# Designing a nanobody against an Elstera toxin

The target is a toxin from Elstera, or possibly one domain of it. The binding site combines a strand near its N-terminus with neighbouring helices.

Toxin sequence: MARVIVSPEARNTLKNIEYYSTQNWGEARAIAYLRQMFHAFDLLAENPELGRYRADLPPPYLAYSVGSHLIVYRYDQPSDQVQLLSLLHPAMDIATQVRDLLTRRLAQKRTP

Starting nanobody: QVQLQESGGGLVQAGGSLRLSCAASGRTSSIDLMGWFRQAPGKEREFVAAIGLKRNVVYDADSVKGRFAISRDNAKNTVYLQMNSLKPEDTAVYYCAADSRFFLSILDVTFDYWGQGTQVTVSS

Folding the sequences together gives this model.
């Protein structure tokens, strides 16, 4: 069973999802939705290749749909880790959002 | 009632490594999440890393990504923080924390149980 790594970006997205779901549907339904998302993380831990490659995602990233969101992740086989990049809404321009996230990660690593 | 005891802090030179331990005792079956926070002099307490006790899920702060690794030993009710490539800015009091509300705690970083802290000092 792989270990799921929730990035700071993915964690912030989960916080936003909880906040807006609570505002729109109330706390009980927001918590149920978050449980659905964490159940999806458990499924990816058991089978890291359950997601799908997409034309709008650069390799090696995979996507797995849960509720109204798309889990974007990669599987790092040497460490046996499912590394979450973010949770995105399908109405967004997925390619642009992923590119922006990856660009920010590279800029953070290359501080002179 | 849950009690947390940190150990493994100390003085280390930059580039070195330390391993912190946090042993939980008391009503430990009720906790679902354990983690580490740190507070440097004159700064606010900041999240470092957390691990699910019943789920295989890890959360890391960007500031320590790739250098620190959290792990657990459920048989001993203990979590560990392996700190590698230490820098002077990692100097802080490190606090162990635990909570029973796995989903809510990762979202608002509010934990019910706290240890007393262990000092980590990284010299240049």
């Amino acid at each position: 069973m792989a270990r799921v790594i929730v990035s700071p970006e993915a964690r912030n997205t989960l916080k936003n999802i909880e906040y807006y779901s609570t505002q729109n549907w109330g706390e009980a339904r927001a918590i149920a939705y978050l449980r659905q998302m964490f159940h999806a993380f458990d499924l990816l831990a058991e089978n890291p290749e359950l997601g799908r490659y997409r034309a709008d995602l650069p390799p090696p990233y995979l996507a797995y749909s849960v509720g109204s969101h798309l889990i974007v992740y990669r599987y790092d086989q040497p460490s046996d880790q499912v590394q979450l990049l973010s949770l995105l809404h399908p109405a967004m321009d997925i390619a642009t959002q992923v590119r922006d996230l990856l660009t920010r990660r590279l800029a953070q690593k290359r501080t002179p | 009632q849950v009690q947390l005891q940190e150990s493994g802090g100390g003085l280390v030179q930059a580039g070195g490594s330390l391993r912190l331990s946090c042993a939980a005792s008391g009503r430990t079956s009720s906790i679902d999440l354990m983690g580490w926070f740190r507070q440097a002099p004159g700064k606010e307490r900041e999240f470092v890393a957390a691990i699910g006790l019943k789920r295989n899920v890890v959360y890391d702060a960007d500031s320590v990504k790739g250098r620190f690794a959290i792990s657990r030993d459920n048989a001993k009710n203990t979590v560990y923080l392996q700190m590698n490539s230490l820098k002077p800015e990692d100097t802080a009091v490190y606090y162990c924390a635990a909570d029973s509300r796995f989903f809510l705690s990762i979202l608002d970083v509010t934990f019910d149980y706290w240890g007393q802290g262990t000092q980590v000092t990284v010299s240049s």

Residues are numbered sequentially along each chain, without an antibody numbering scheme, and every edit is in the nanobody. All structures and binding effects here are a prediction model's estimates, not measurements.

## 1. R55D

Q: What does R55D do in CDR2?

A: The mutant ranks worse, and the starting design stays. R55 forms a salt bridge with toxin D42, whereas the mutant has no reliable pose. Aspartate probably turns that attraction into repulsion.

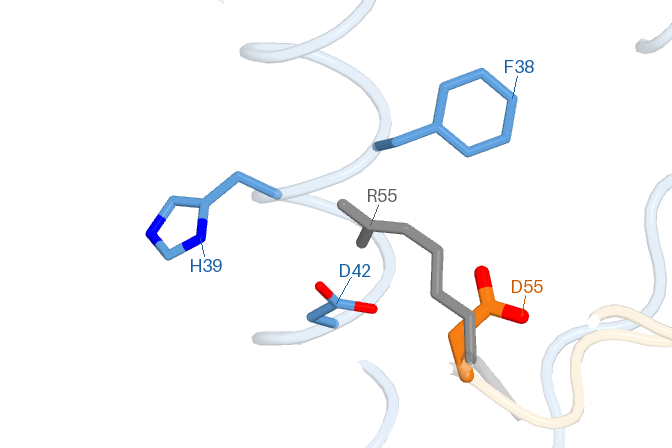
R55D on the earlier pose near toxin F38 and D42, with the old side chain gray, the new one orange and toxin residues blue. These views use one predicted model apiece and draw its polar contacts as dashes; the discussion ignores those that don't recur across predictions.

## 2. I106L

Q: How does I106L fare in CDR3?

A: It ranks better and becomes the best design so far. I106 packs against toxin F38, and its backbone hydrogen-bonds to toxin R11. L106 only grazes these and nearby helix residues, and the pose shifts. The contacts do not explain the gain.

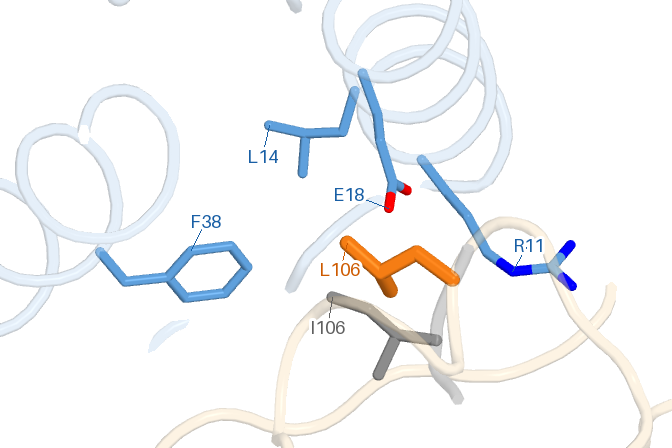
I106L beside toxin R11, L14, E18 and F38.

## 3. N56S, F102L, F103I, L104P

Q: What happens with N56S in CDR2 plus F102L, F103I and L104P in CDR3?

A: They are predicted to improve binding and are carried forward. In a shifted pose, S56 keeps the backbone pairing with toxin V4 but trades toxin A2 and R3 for hydrogen bonds to D42. Nanobody V57 now packs against toxin V4, V6 and F38.

L102 keeps toxin F38 and releases R35. I103 keeps toxin L34 and F38, exchanging I31 and R35 for E18. P104 has no lasting contact, where leucine brushed toxin E18. Smaller hydrophobic side chains may fit the helices better, but no single edit can be credited.

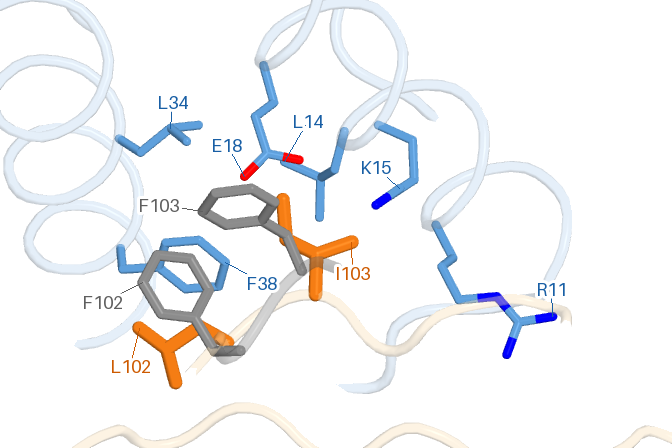
F103I and F102L near toxin E18, L34 and F38, with the old binder laid onto the new pose.

## 4. L102W, I103F

Q: What follows from L102W and I103F in CDR3?

A: The mutant ranks far lower and is dropped. Both positions still touch toxin F38, and W102 adds R35, but F103 exchanges toxin E18 and L34 for I31. The pose shifts, bringing nanobody P104 against toxin F38. The rings may be too bulky for the earlier fit.

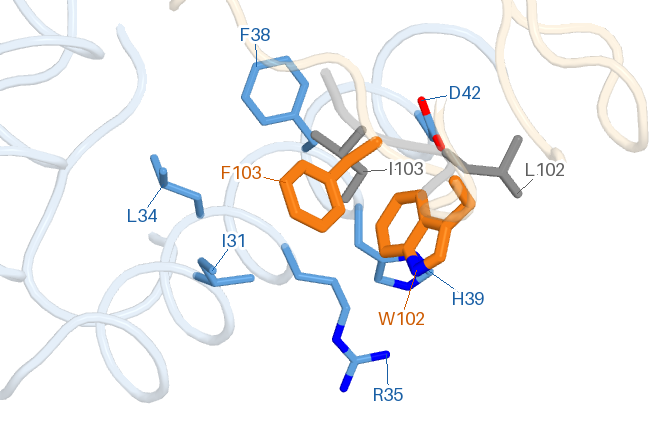
I103F and L102W near toxin I31, R35 and F38, with the old binder laid onto the new pose.

## 5. I103A

Q: What about I103A alone?

A: It is predicted to weaken binding greatly, so I103 stays. Isoleucine packs against toxin E18, L34 and F38; with alanine, the model finds no dependable pose. A methyl group probably cannot fill this space between the helices.

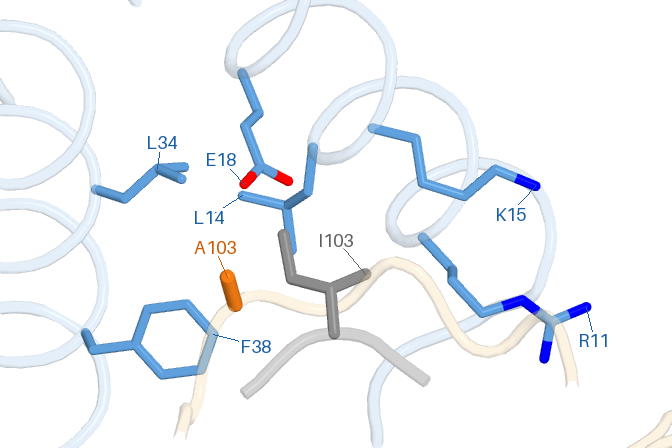
I103A among toxin L14, E18, L34 and F38.

## 6. R55T, V58Y, R101N, L102I

Q: How do R55T and V58Y in CDR2 combine with R101N and L102I in CDR3?

A: They rank worse and are discarded. T55 only skims toxin D42, losing the salt bridge and the packing on toxin F38. Y58 preserves valine's strand contacts, I102 still meets toxin F38, and N101 grazes toxin R35 where arginine had no steady partner.

As the pose shifts, nanobody P104 and S105 gain toxin L14 and E18, respectively, while V57 loses toxin V6. The loss at position 55 is a plausible but unisolated cause.

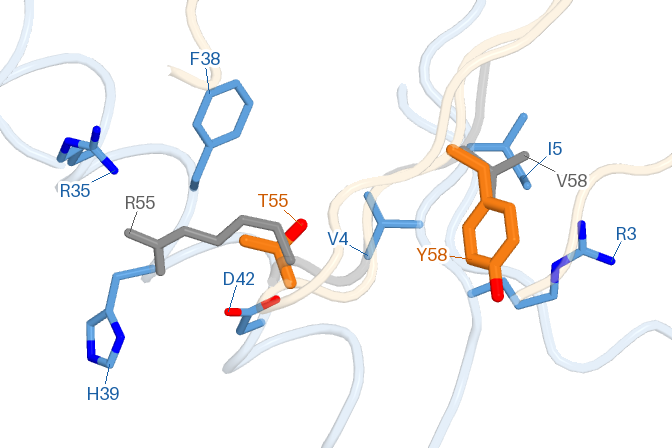
V58Y and R55T near toxin R3, I5, F38 and D42.

## 7. R55S, Y59I

Q: What do R55S and Y59I do in CDR2?

A: The model finds this mutant far less likely to bind, and neither edit is kept. Beforehand, R55 engages toxin F38 and D42, and Y59 rests on toxin V6 and R11. Afterwards no pose is reliable. Either shorter side chain could be responsible.

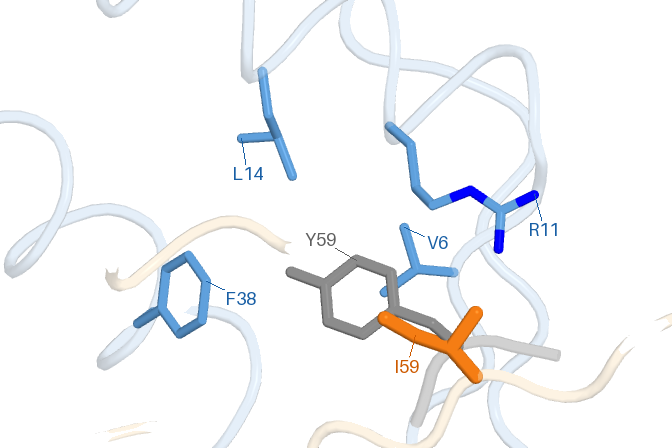
Y59I beside toxin V6, R11, L14 and F38.

## 8. I51K, V57D, L102I, P104W

Q: How does the design take I51K and V57D in CDR2 with L102I and P104W in CDR3?

A: It ranks far worse, so the edits are dropped. The mutant has no convincing pose. Previously, I51 grazes toxin R3, L102 meets toxin F38, and P104 has no steady partner. V57 nestles against toxin V4, V6, F38 and F41, so burying aspartate there is a likely cost, though not tested alone.

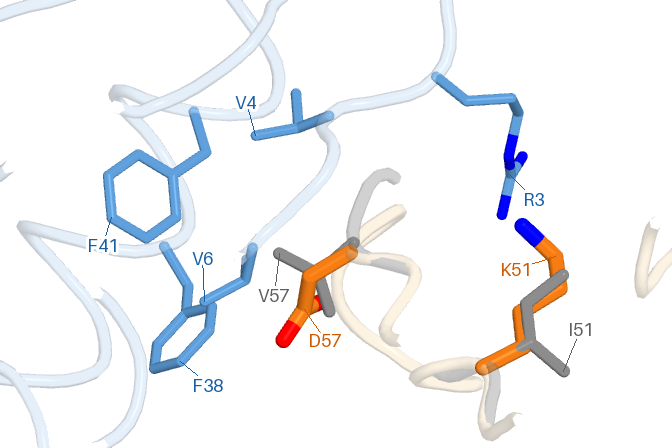
V57D and I51K on the earlier pose near toxin R3, V4, V6 and F41.

## 9. P104E

Q: What is the effect of P104E in CDR3?

A: It is predicted to impair binding severely, and proline stays. P104 has no lasting toxin contact, yet glutamate leaves the pose uncertain. Lost contacts cannot explain this; proline may hold the loop in shape, or nearby toxin E18 may repel the new charge.

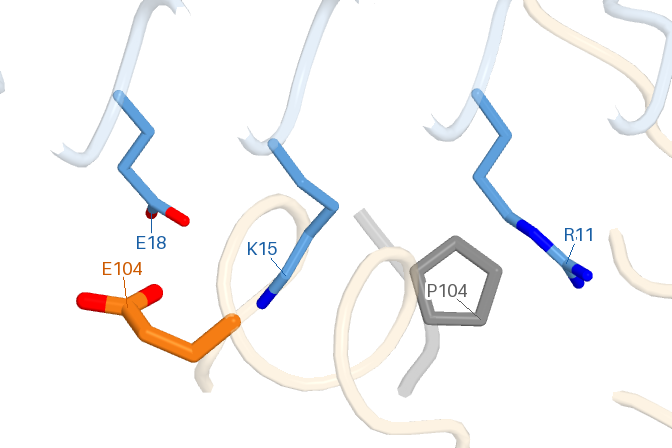
P104E on the earlier pose near toxin R11, K15 and E18.

## 10. L107D, V109N

Q: What comes of L107D and V109N in CDR3?

A: The mutant ranks higher and becomes the best design so far. Neither position steadily touches the toxin before or after. Elsewhere, nanobody S56 loses its side-chain hydrogen bond to toxin D42, and nanobody R72 no longer sits near like-charged toxin R3. Any benefit from these polar side chains is probably indirect.

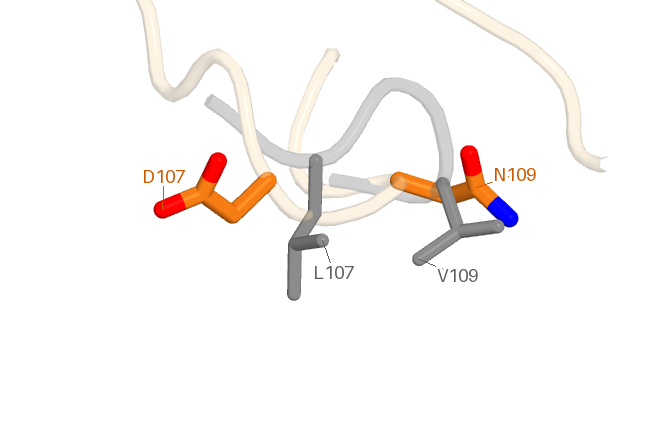
L107D and V109N, with no toxin residue close enough to draw.

## 11. Y59W

Q: How does Y59W fare in CDR2?

A: It ranks far worse, so tyrosine stays. W59 retains toxin V6 and R11 and adds L14 and F38, but nanobody V57 loses toxin V4. Despite its wider reach, the larger ring may disturb the fit along the strand.

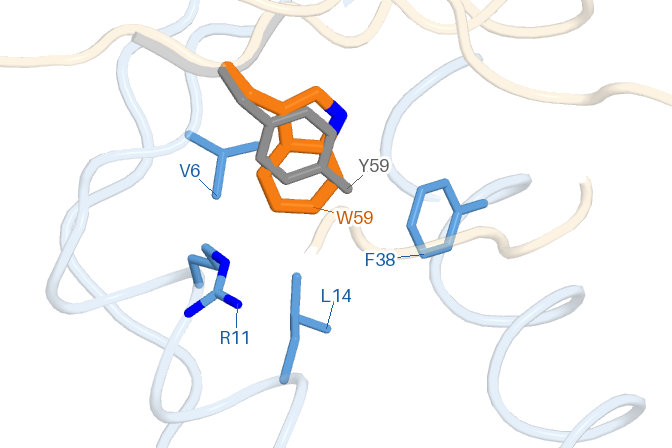
Y59W among toxin V6, R11, L14 and F38.

## 12. Y59R

Q: And Y59R?

A: This mutant is far less likely to bind, by the model, and is set aside. Tyrosine's packing on toxin V6 and R11 gives way to an uncertain pose. Arginine lacks the ring and would bring positive charge beside toxin R11, both plausible penalties.

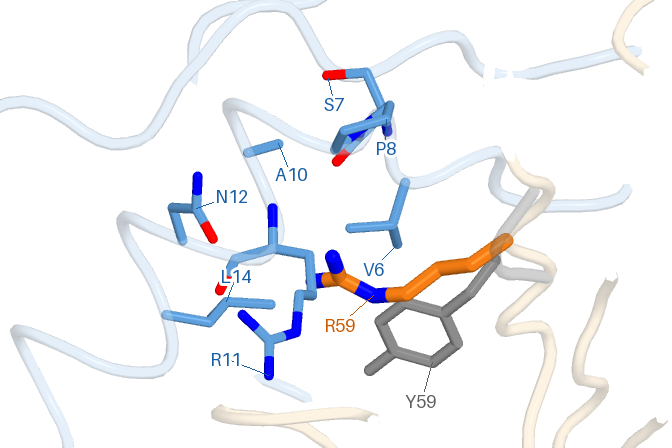
Y59R on the earlier pose near toxin V6, P8 and R11.

## 13. S56D, V58I

Q: What do S56D and V58I do in CDR2?

A: They rank far lower and are not kept. I58 preserves valine's contacts with toxin R3 through V6. D56 still pairs with toxin V4 but loses the backbone hydrogen bond to toxin D42. Nanobody V57 loses toxin V4, V6 and F41, and nanobody K65 nears like-charged toxin R105. Repulsion between D56 and toxin D42 may be responsible, though neither edit is isolated.

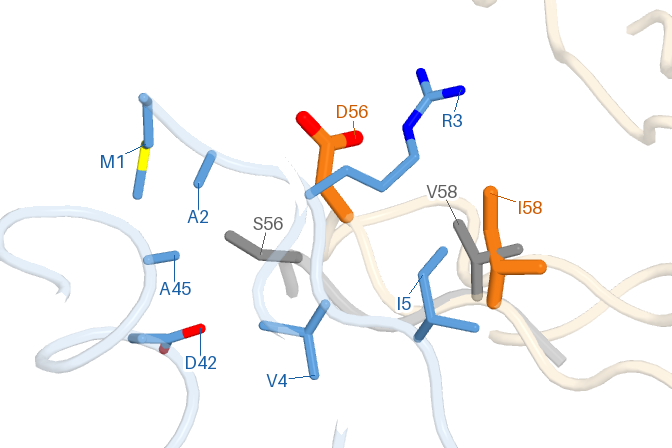
V58I and S56D near toxin R3, V4, I5 and D42.

## 14. R55M, V57L, P104Y, L106Q

Q: What happens with R55M and V57L in CDR2 plus P104Y and L106Q in CDR3?

A: They are predicted to weaken binding sharply and are discarded. No dependable pose remains. The edits replace R55's salt bridge to toxin D42, enlarge the closely packed V57, and alter P104 and L106, which by now both contact toxin R11. Their separate effects cannot be told apart.

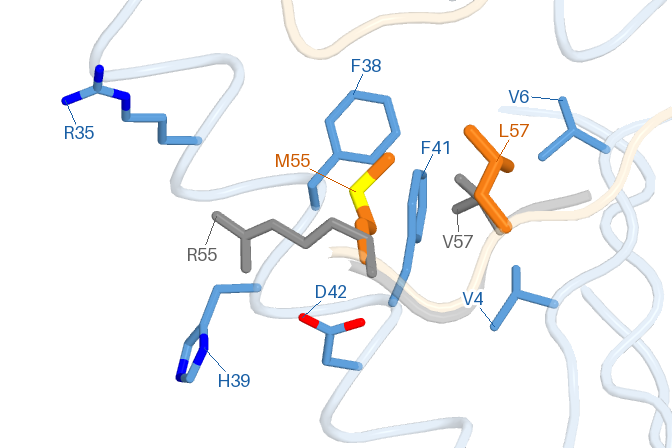
V57L and R55M on the earlier pose near toxin V6, F38, F41 and D42.

## 15. G52S, R55H

Q: How do G52S and R55H fare in CDR2?

A: They rank better, giving a new best design so far. H55 keeps the packing on toxin F38 and replaces the salt bridge with packing and a hydrogen bond to toxin D42. Position 52 has no steady contact either way, and nanobody V57 loses toxin V4 and V6. The salt bridge thus seems replaceable, although S52 may share the credit.

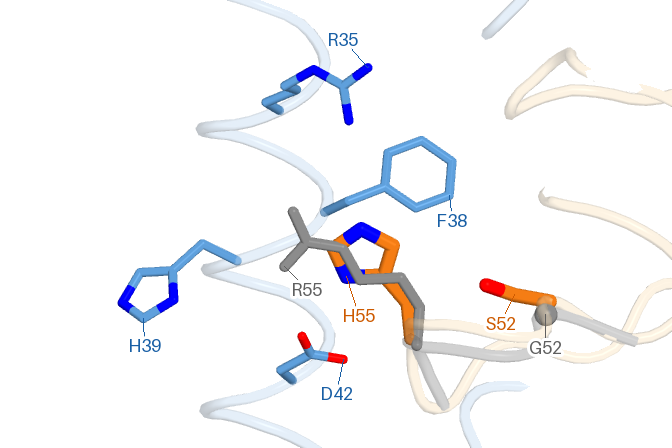
R55H and G52S near toxin R35, F38, H39 and D42.

## 16. S56I, I103V

Q: What follows from S56I in CDR2 and I103V in CDR3?

A: The mutant ranks far worse and is dropped. I56 keeps serine's backbone bonds and packs on toxin D42. V103 retains toxin L14, K15 and F38 but loses R11, E18 and L34. Elsewhere, nanobody V57 and I70 gain strand contacts, while D62 leaves toxin P8. Valine may underfill the site, echoing I103A, but a hydrophobic side chain against toxin D42 could also cost.

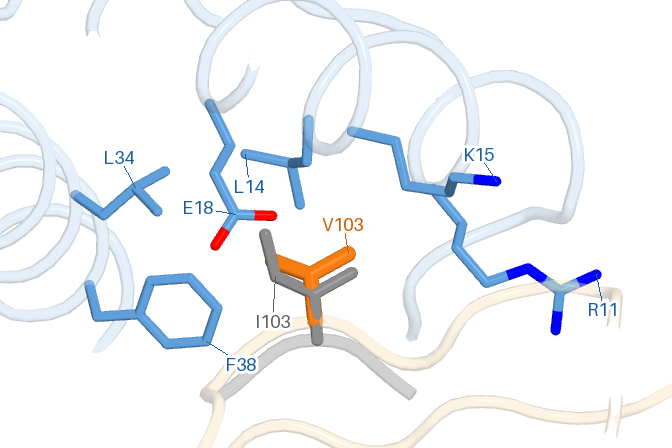
I103V among toxin R11, L14, E18, L34 and F38.

## What this target wants

Mutant 15 is the best overall, ranking far above the start with a confidently predicted interface. It carries G52S, R55H, N56S, F102L, F103I, L104P, I106L, L107D and V109N.

Final nanobody: QVQLQESGGGLVQAGGSLRLSCAASGRTSSIDLMGWFRQAPGKEREFVAAISLKHSVVYDADSVKGRFAISRDNAKNTVYLQMNSLKPEDTAVYYCAADSRLIPSLDDNTFDYWGQGTQVTVSS

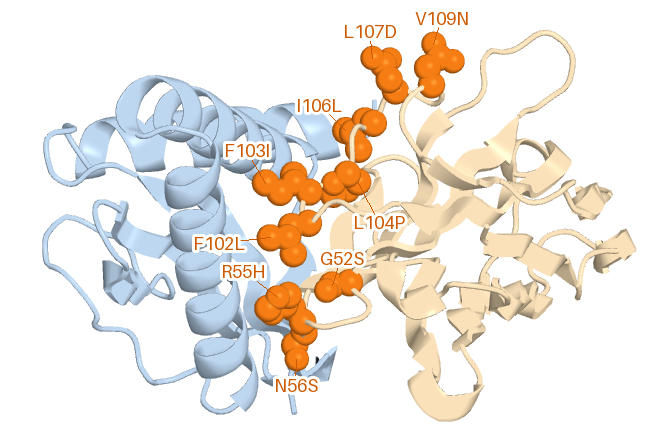
The final complex, with toxin pale blue, nanobody pale orange and side chains that differ from the start as orange spheres.

The predictions favor backbone pairing of nanobody S56, V58 and D60 with toxin V4 and V6. Around that strand, they favor histidine or arginine at 55 to engage toxin F38 and D42, a small polar residue at 56, and valine at 57 against toxin F38 and F41. At 59, tyrosine covers toxin V6 and R11 and outranks both tryptophan and arginine.

On the helices, they favor medium-sized aliphatic side chains: L102 against toxin L34 and F38, and especially I103 between toxin L14, E18, L34 and F38. P104 and L106 rest on toxin R11, while positions 107 and 109 accept polar residues.

The predictions argue against acidic residues at 55 or 104 and against shrinking 103 to alanine. Less certainly, because the edits come in groups, they also disfavor aspartate at 56 or 57 and paired aromatic rings at 102 and 103.